# Tuning a nanobody against a PspA-associated domain

The target is a PspA-associated domain-containing protein, possibly a single domain of it: MIVRIMGEGQVRLADGHLTELNKLDDELLSEMENGDGPGFRRTLQALLTRVRDLGEPLPDDSLEPSELILPSPDATLDEVRDLLSDDGLIPG

The starting nanobody, numbered sequentially along its chain, is: EVQLVESGGGLVQAGGSLRLSCAASGSLFSISRMGWYRQAPGKQRVVVASISSDGTTEYSNSVKGRFTISRDNAKNTVYLQMNSLKPEDTAVYYCWLRVLIFKRYWGQGTQVTVSS

Predicted complex (target, then binder):
Amino acid sequence: MIVRIMGEGQVRLADGHLTELNKLDDELLSEMENGDGPGFRRTLQALLTRVRDLGEPLPDDSLEPSELILPSPDATLDEVRDLLSDDGLIPG
Amino acid sequence: EVQLVESGGGLVQAGGSLRLSCAASGSLFSISRMGWYRQAPGKQRVVVASISSDGTTEYSNSVKGRFTISRDNAKNTVYLQMNSLKPEDTAVYYCWLRVLIFKRYWGQGTQVTVSS
């Protein structure tokens, strides 16, 4: 899977690594539902760190399209919640 | 990319049962959370049930005790067993698949109609 981290670039991530990321993803969802801004920020940074550690970086001039787009490390809870209203939580 | 195909909908009398199936194509099934939502004409979408990659289930209060979600990773399929159906369960039922909270896929839906 090709993953883009906004403001950084693309990594190639083997699909099996998404299982490990699911725990951090479940924490993000809980923190967003509870309005825990500081917790959300810490967990987002941890998730992005694991994506960087598990992924193989692609060159900046890569032509491969991203299959998954992750927010920048400095994205706030409210910014991510707004981005997900159409695609992430409930379609439409 | 992922494609989701729902089946098993139809017309059933109140108190009856139906089993919905959702077949997923692609490699992401076994690592993804999956679930169902439903939408009646002119109504908002309502979350029905979800199941994690490790089999942990969640249900909305309106269906708890009547519906059971399950998954078969060998067949890349998620099931929704719907028992004790009521006319208020009438809706189009959509299967969905989530790759982290940042990407979701859904199917075209299957109609369930519960007659009184």

Every structure and outcome here is computed, with rankings drawn from a model's assessment of the predicted interface and nothing measured at the bench.

## Where CDR3 and CDR1 meet the target

What happens with K103L? The binder's K103, in CDR3, rests against target L68. This variant ranks higher than the start and becomes the current lead. L103 keeps that contact and adds target M1, so leucine probably suits this greasy patch better than a charged lysine does. Elsewhere, binder I101 reaches target L28, while binder I31 picks up target T19 and loses its backbone hydrogen bond to target N22.

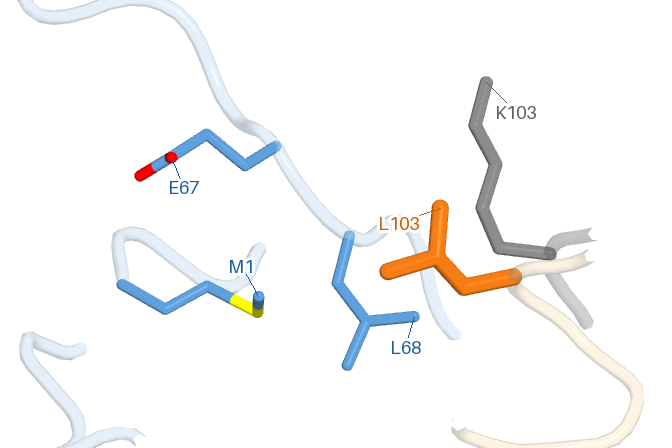
K103L beside target M1, E67 and L68, with the old side chain in gray, the new one in orange and target residues in blue. In every panel, a dashed line is a polar contact in that particular model; the text counts only contacts that most of the models share.

How does I31T fare? In CDR1, I31 lies against target D15, L18 and T19. The variant ranks lower, so isoleucine stays. T31 makes a backbone hydrogen bond to target N22 but gives up the packing. Although binder S27 and L28 gain contacts with target D15, CDR3 loses some of its own, including R98's salt bridge to target D26. The gains apparently do not cover the losses.

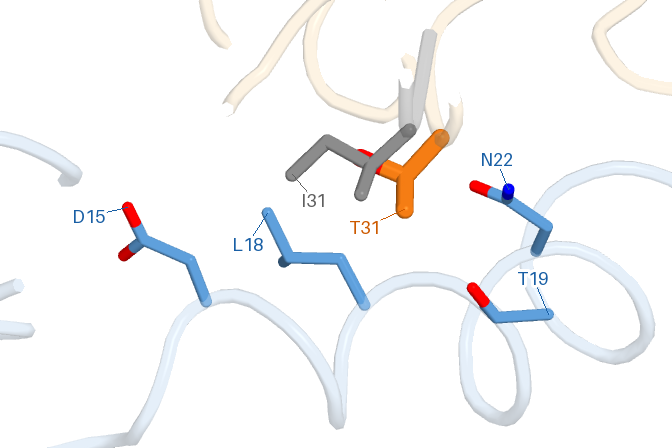
I31T with target D15, L18, T19 and N22.

What does V99F do? The CDR3 valine only grazes target L18 and N22. With phenylalanine, the design ranks far lower and is set aside. The model cannot place this binder with confidence, leaving no new contacts to read. One possibility is that the ring does not fit: a residue with light contacts need not have free space around it.

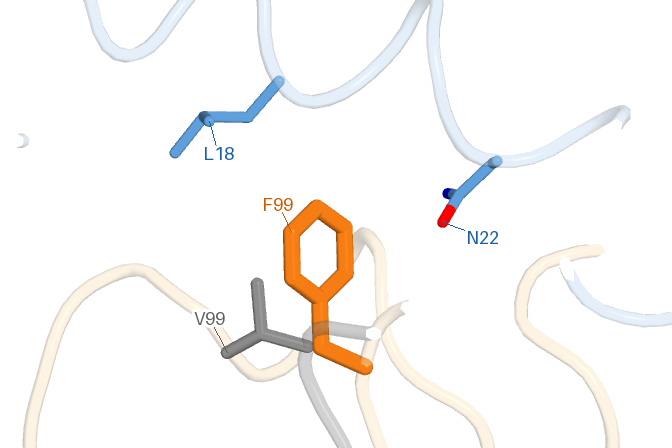
V99F near target L18 and N22.

And R104I, farther along CDR3? The arginine lies along target L84, L89 and I90. The mutation moves the design higher and joins K103L in the current lead. I104 settles against target P91, binder W106 now meets that same proline, and binder W96 reaches target G92. A compact nonpolar side chain may let the target's largely hydrophobic tail nestle closer to these tryptophans.

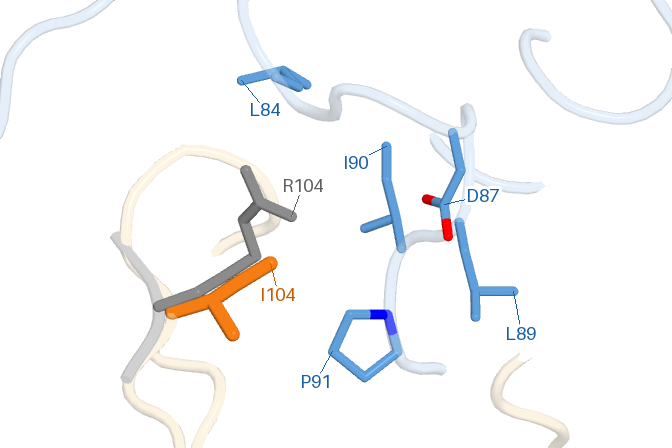
R104I with target L84, D87, L89, I90 and P91.

Where does L28Y land? The binder's L28, in CDR1, touches target M1. The ranking is about the same, and the current lead keeps leucine. Y28 holds on to M1, adds target D15 and hydrogen bonds to target E67. The contacts alone do not explain why these additions make so little difference.

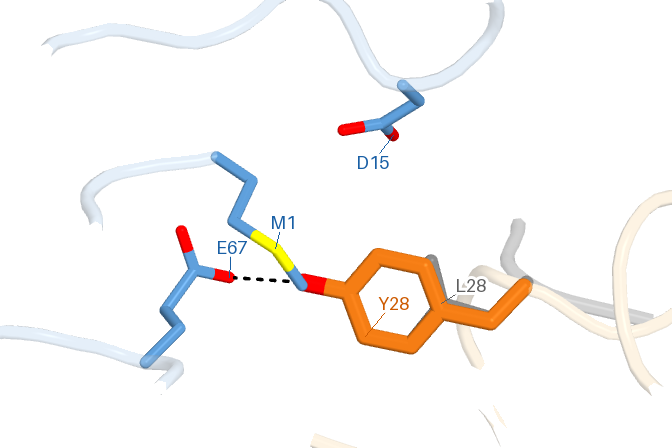
Binder L28Y with target M1, D15 and E67.

What comes of L103I, which swaps one isomer for another? The CDR3 leucine sits against target L68. This variant falls far lower, and L103 is retained. No reliable binding arrangement emerges. Since both side chains are hydrophobic and equal in size, shape is the likely issue: isoleucine branches next to the backbone, which could crowd its neighbors or bend the loop differently.

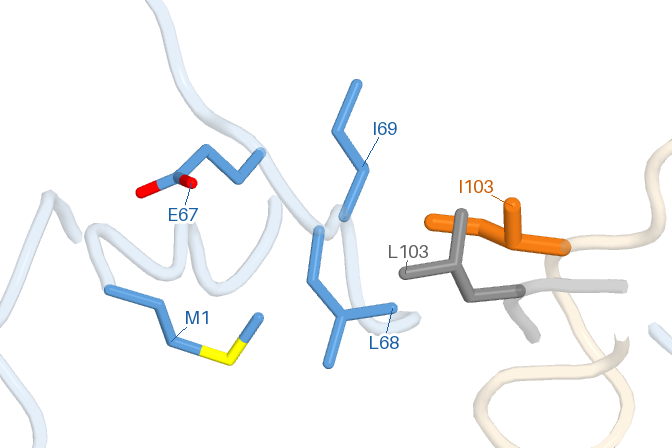
L103I among target M1, E67, L68 and I69.

How about V99M? In the current lead, this CDR3 valine contacts target L18. Methionine ranks far lower and is dropped. The predicted complex is too uncertain to interpret, but a flexible chain has now fared like the rigid phenylalanine ring, suggesting little room for anything larger than valine.

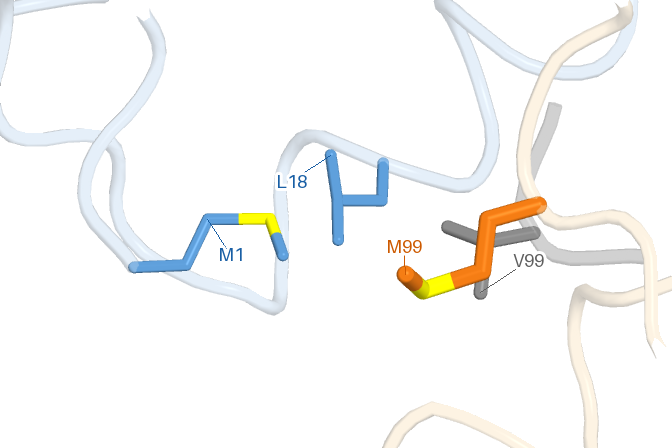
V99M beside target M1 and L18.

## Across the binding loops

What if L28Y, I31T, M34V and L100I arrive together? In CDR1, L28 touches target M1, I31 covers target D15, L18 and T19, and M34 has no consistent contact with the target. In CDR3, L100 meets target L21 and D25. The combination ranks higher, and all four mutations enter the current lead.

Y28 now spreads over target M1, D15, L18 and E67, with a hydrogen bond to E67. T31 touches target T19 and bonds through its backbone to target N22. I100 contacts target D25 and L68, while V34 still has no regular partner on the target. Hydrogen bonds also appear from binder S53 to target N22 and from the backbone of binder E1 to target E67.

Alone, L28Y was neutral, and I31T ranked lower in an earlier background. They may complement each other, with tyrosine covering the D15 and L18 surface that isoleucine vacates. However, M34V and L100I could also contribute, so no single mutation can take the credit.

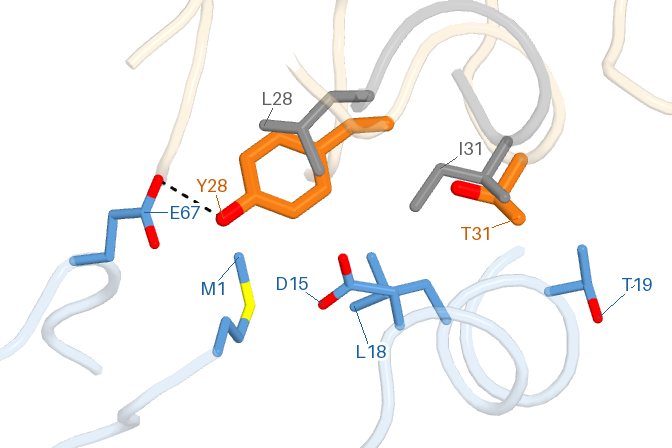
Binder I31T and L28Y with target M1, D15, L18, T19 and E67.

How does CDR3 respond to R98S, V99I, L103F and I104L at once? R98 forms salt bridges with target D25 and D26 and a hydrogen bond to the backbone of target P91. V99, L103 and I104 touch target L18, L68 and P91, respectively. The result ranks far lower, and none of the four is kept. The model finds no dependable placement. Losing the positive charge opposite the aspartates is a plausible cause, but positions 99 and 103 have already proved sensitive, and the effects cannot be separated.

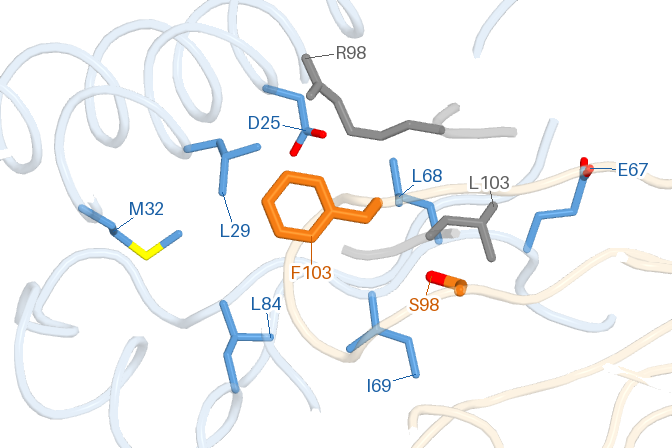
L103F and R98S with target residues including D25, L29, E67 and L68.

## CDR2 and the rim of the interface

What is the effect of E58Q? This CDR2 glutamate just brushes G92 at the target's C-terminus. The variant ranks about level with the current lead, which stays in place. Q58 makes the same faint contact, so the charge here seems to matter little.

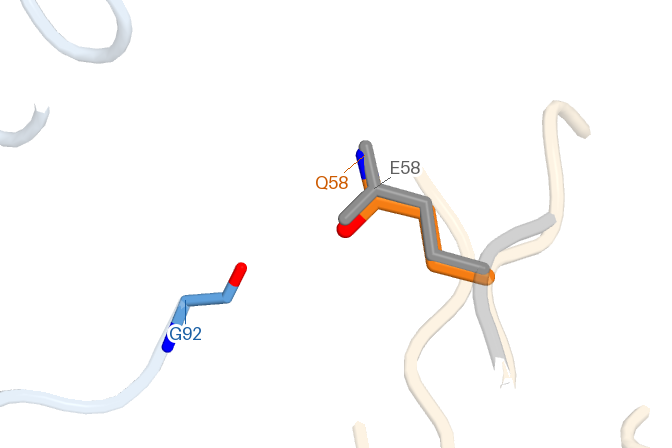
E58Q next to target G92.

What about S27A in CDR1? By now the serine has only a glancing contact with target D15. The ranking hardly moves, and the mutation is not carried forward. Alanine skims D15 in much the same way, which suggests that the hydroxyl contributes little in this design.

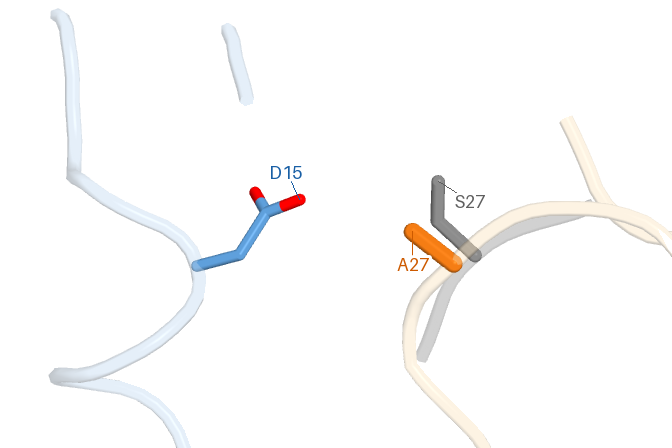
S27A next to target D15.

## Facing the target's helices

How does the polar substitution V99Q turn out? The CDR3 valine still leans on target L18. Glutamine sends the design far lower, so valine remains. Once again the binder's position is unresolved. Aromatic, flexible nonpolar and polar replacements have all had this effect, pointing to size or shape more than polarity.

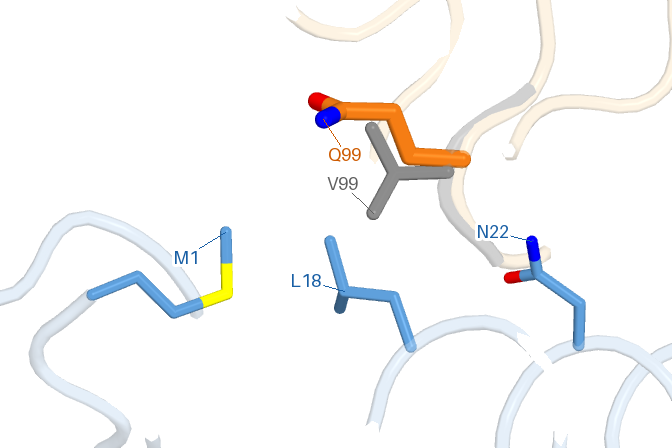
V99Q with target M1, L18 and N22.

What follows from S53N? The CDR2 serine hydrogen bonds to target N22. The two designs rank about equally, and the current lead keeps serine. N53 also bonds to N22, so either small polar side chain appears able to do the job.

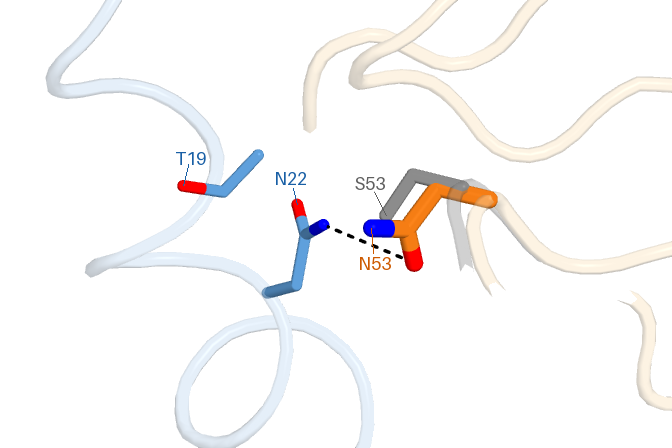
S53N beside target T19 and N22.

Where do Y28L, T31I, R33V and I100L take the design? Three of these restore starting residues, while R33V is new to CDR1. Beforehand, Y28 covers target M1, D15, L18 and E67 and hydrogen bonds to E67. T31 meets target T19 and N22, R33 forms a salt bridge with target D26, and I100 touches target D25 and L68. This set ranks lower and is not adopted.

Binder L28 reaches only target M1 and D15, I31 returns to target D15, L18 and T19, and L100 returns to target L21 and D25. Binder I101 gains packing against D25, but V33 has no lasting target contact, and the hydrogen bonds to target E67 from binder positions 1 and 28 disappear. The lost polar links may explain the drop, though the role of R33V cannot be disentangled from the reversions.

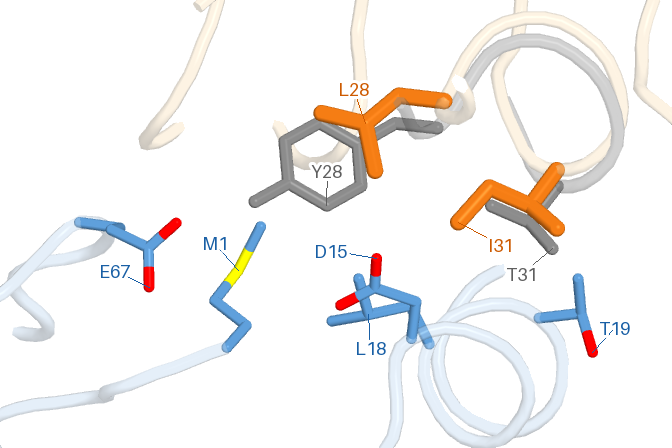
Binder T31I and Y28L with target M1, D15, L18, T19 and E67.

What does F102V change? The CDR3 phenylalanine sits among target L28, L44, L70, P71, V80 and L84. Valine ranks far lower, and F102 stays. There is no trustworthy complex to inspect, but valine is probably too short to fill the hydrophobic pocket that the ring occupies.

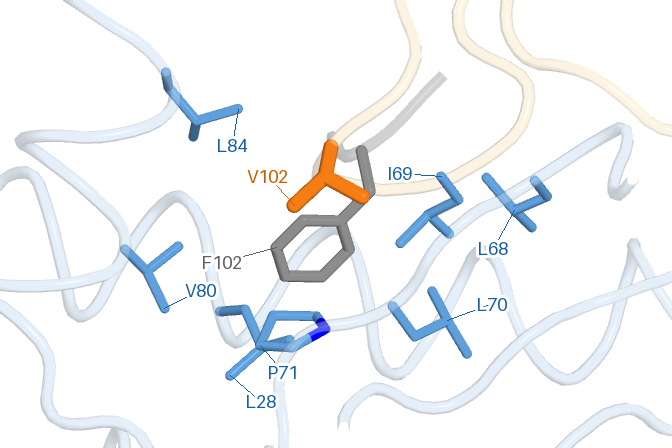
F102V with target residues including L28, L70, P71, V80 and L84.

And I101W next door? I101 contacts target L28, L29, L84 and I90, while its backbone hydrogen bonds to target D25. The variant comes in far lower, leaving the current lead unchanged. The model is unsure how the chains meet. Tryptophan may be too bulky for the site, and could displace both the backbone bond and the neighboring F102.

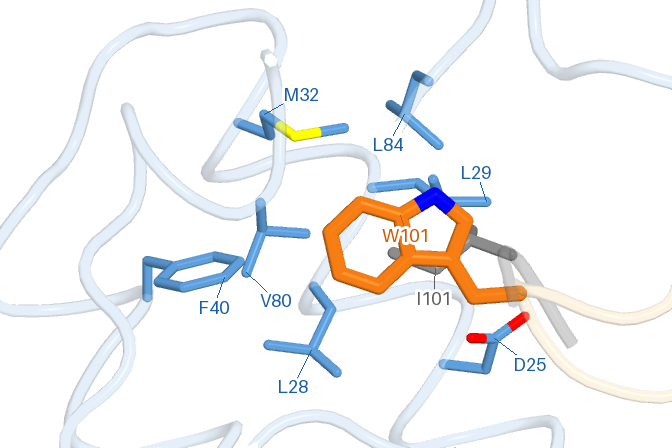
I101W with target residues including D25, L28, L29 and L84.

## The whole interface

The best design carries L28Y, I31T, M34V, L100I, K103L and R104I. It ranks far higher than the start, and its interface is predicted with confidence.

Its sequence is: EVQLVESGGGLVQAGGSLRLSCAASGSYFSTSRVGWYRQAPGKQRVVVASISSDGTTEYSNSVKGRFTISRDNAKNTVYLQMNSLKPEDTAVYYCWLRVIIFLIYWGQGTQVTVSS

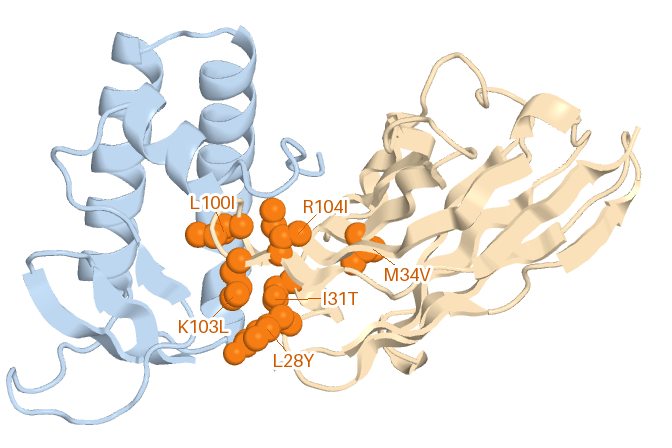
The final complex, with the target in pale blue, the binder in pale orange and side chains that differ from the start as orange spheres.

Against this target, the predictions favor a hydrophobic CDR3 with closely matched shapes. Binder F102 fills the pocket around target L28, L70 and V80, with a medium-sized aliphatic I101 beside it. Position 99 prefers valine against target L18, and position 103 prefers leucine against target L68. At 104, isoleucine outranks arginine and joins binder Y37, W96 and W106 around target P91.

Polar contacts surround this core in the model. Binder R98 and R33 supply positive charge to the target's acidic D25 and D26 patch, although neither is tested alone. In CDR1, tyrosine at 28 and threonine at 31 are favored as part of a set with V34 and I100. Binder positions 27, 53 and 58 tolerate the conservative mutations tried.

The predictions argue against enlarging binder V99 or I101, shrinking F102, putting isoleucine at 103, or introducing T31 on its own. For predicted binding, hydrophobicity is not enough: each nonpolar side chain also needs the size and branching that suit its site.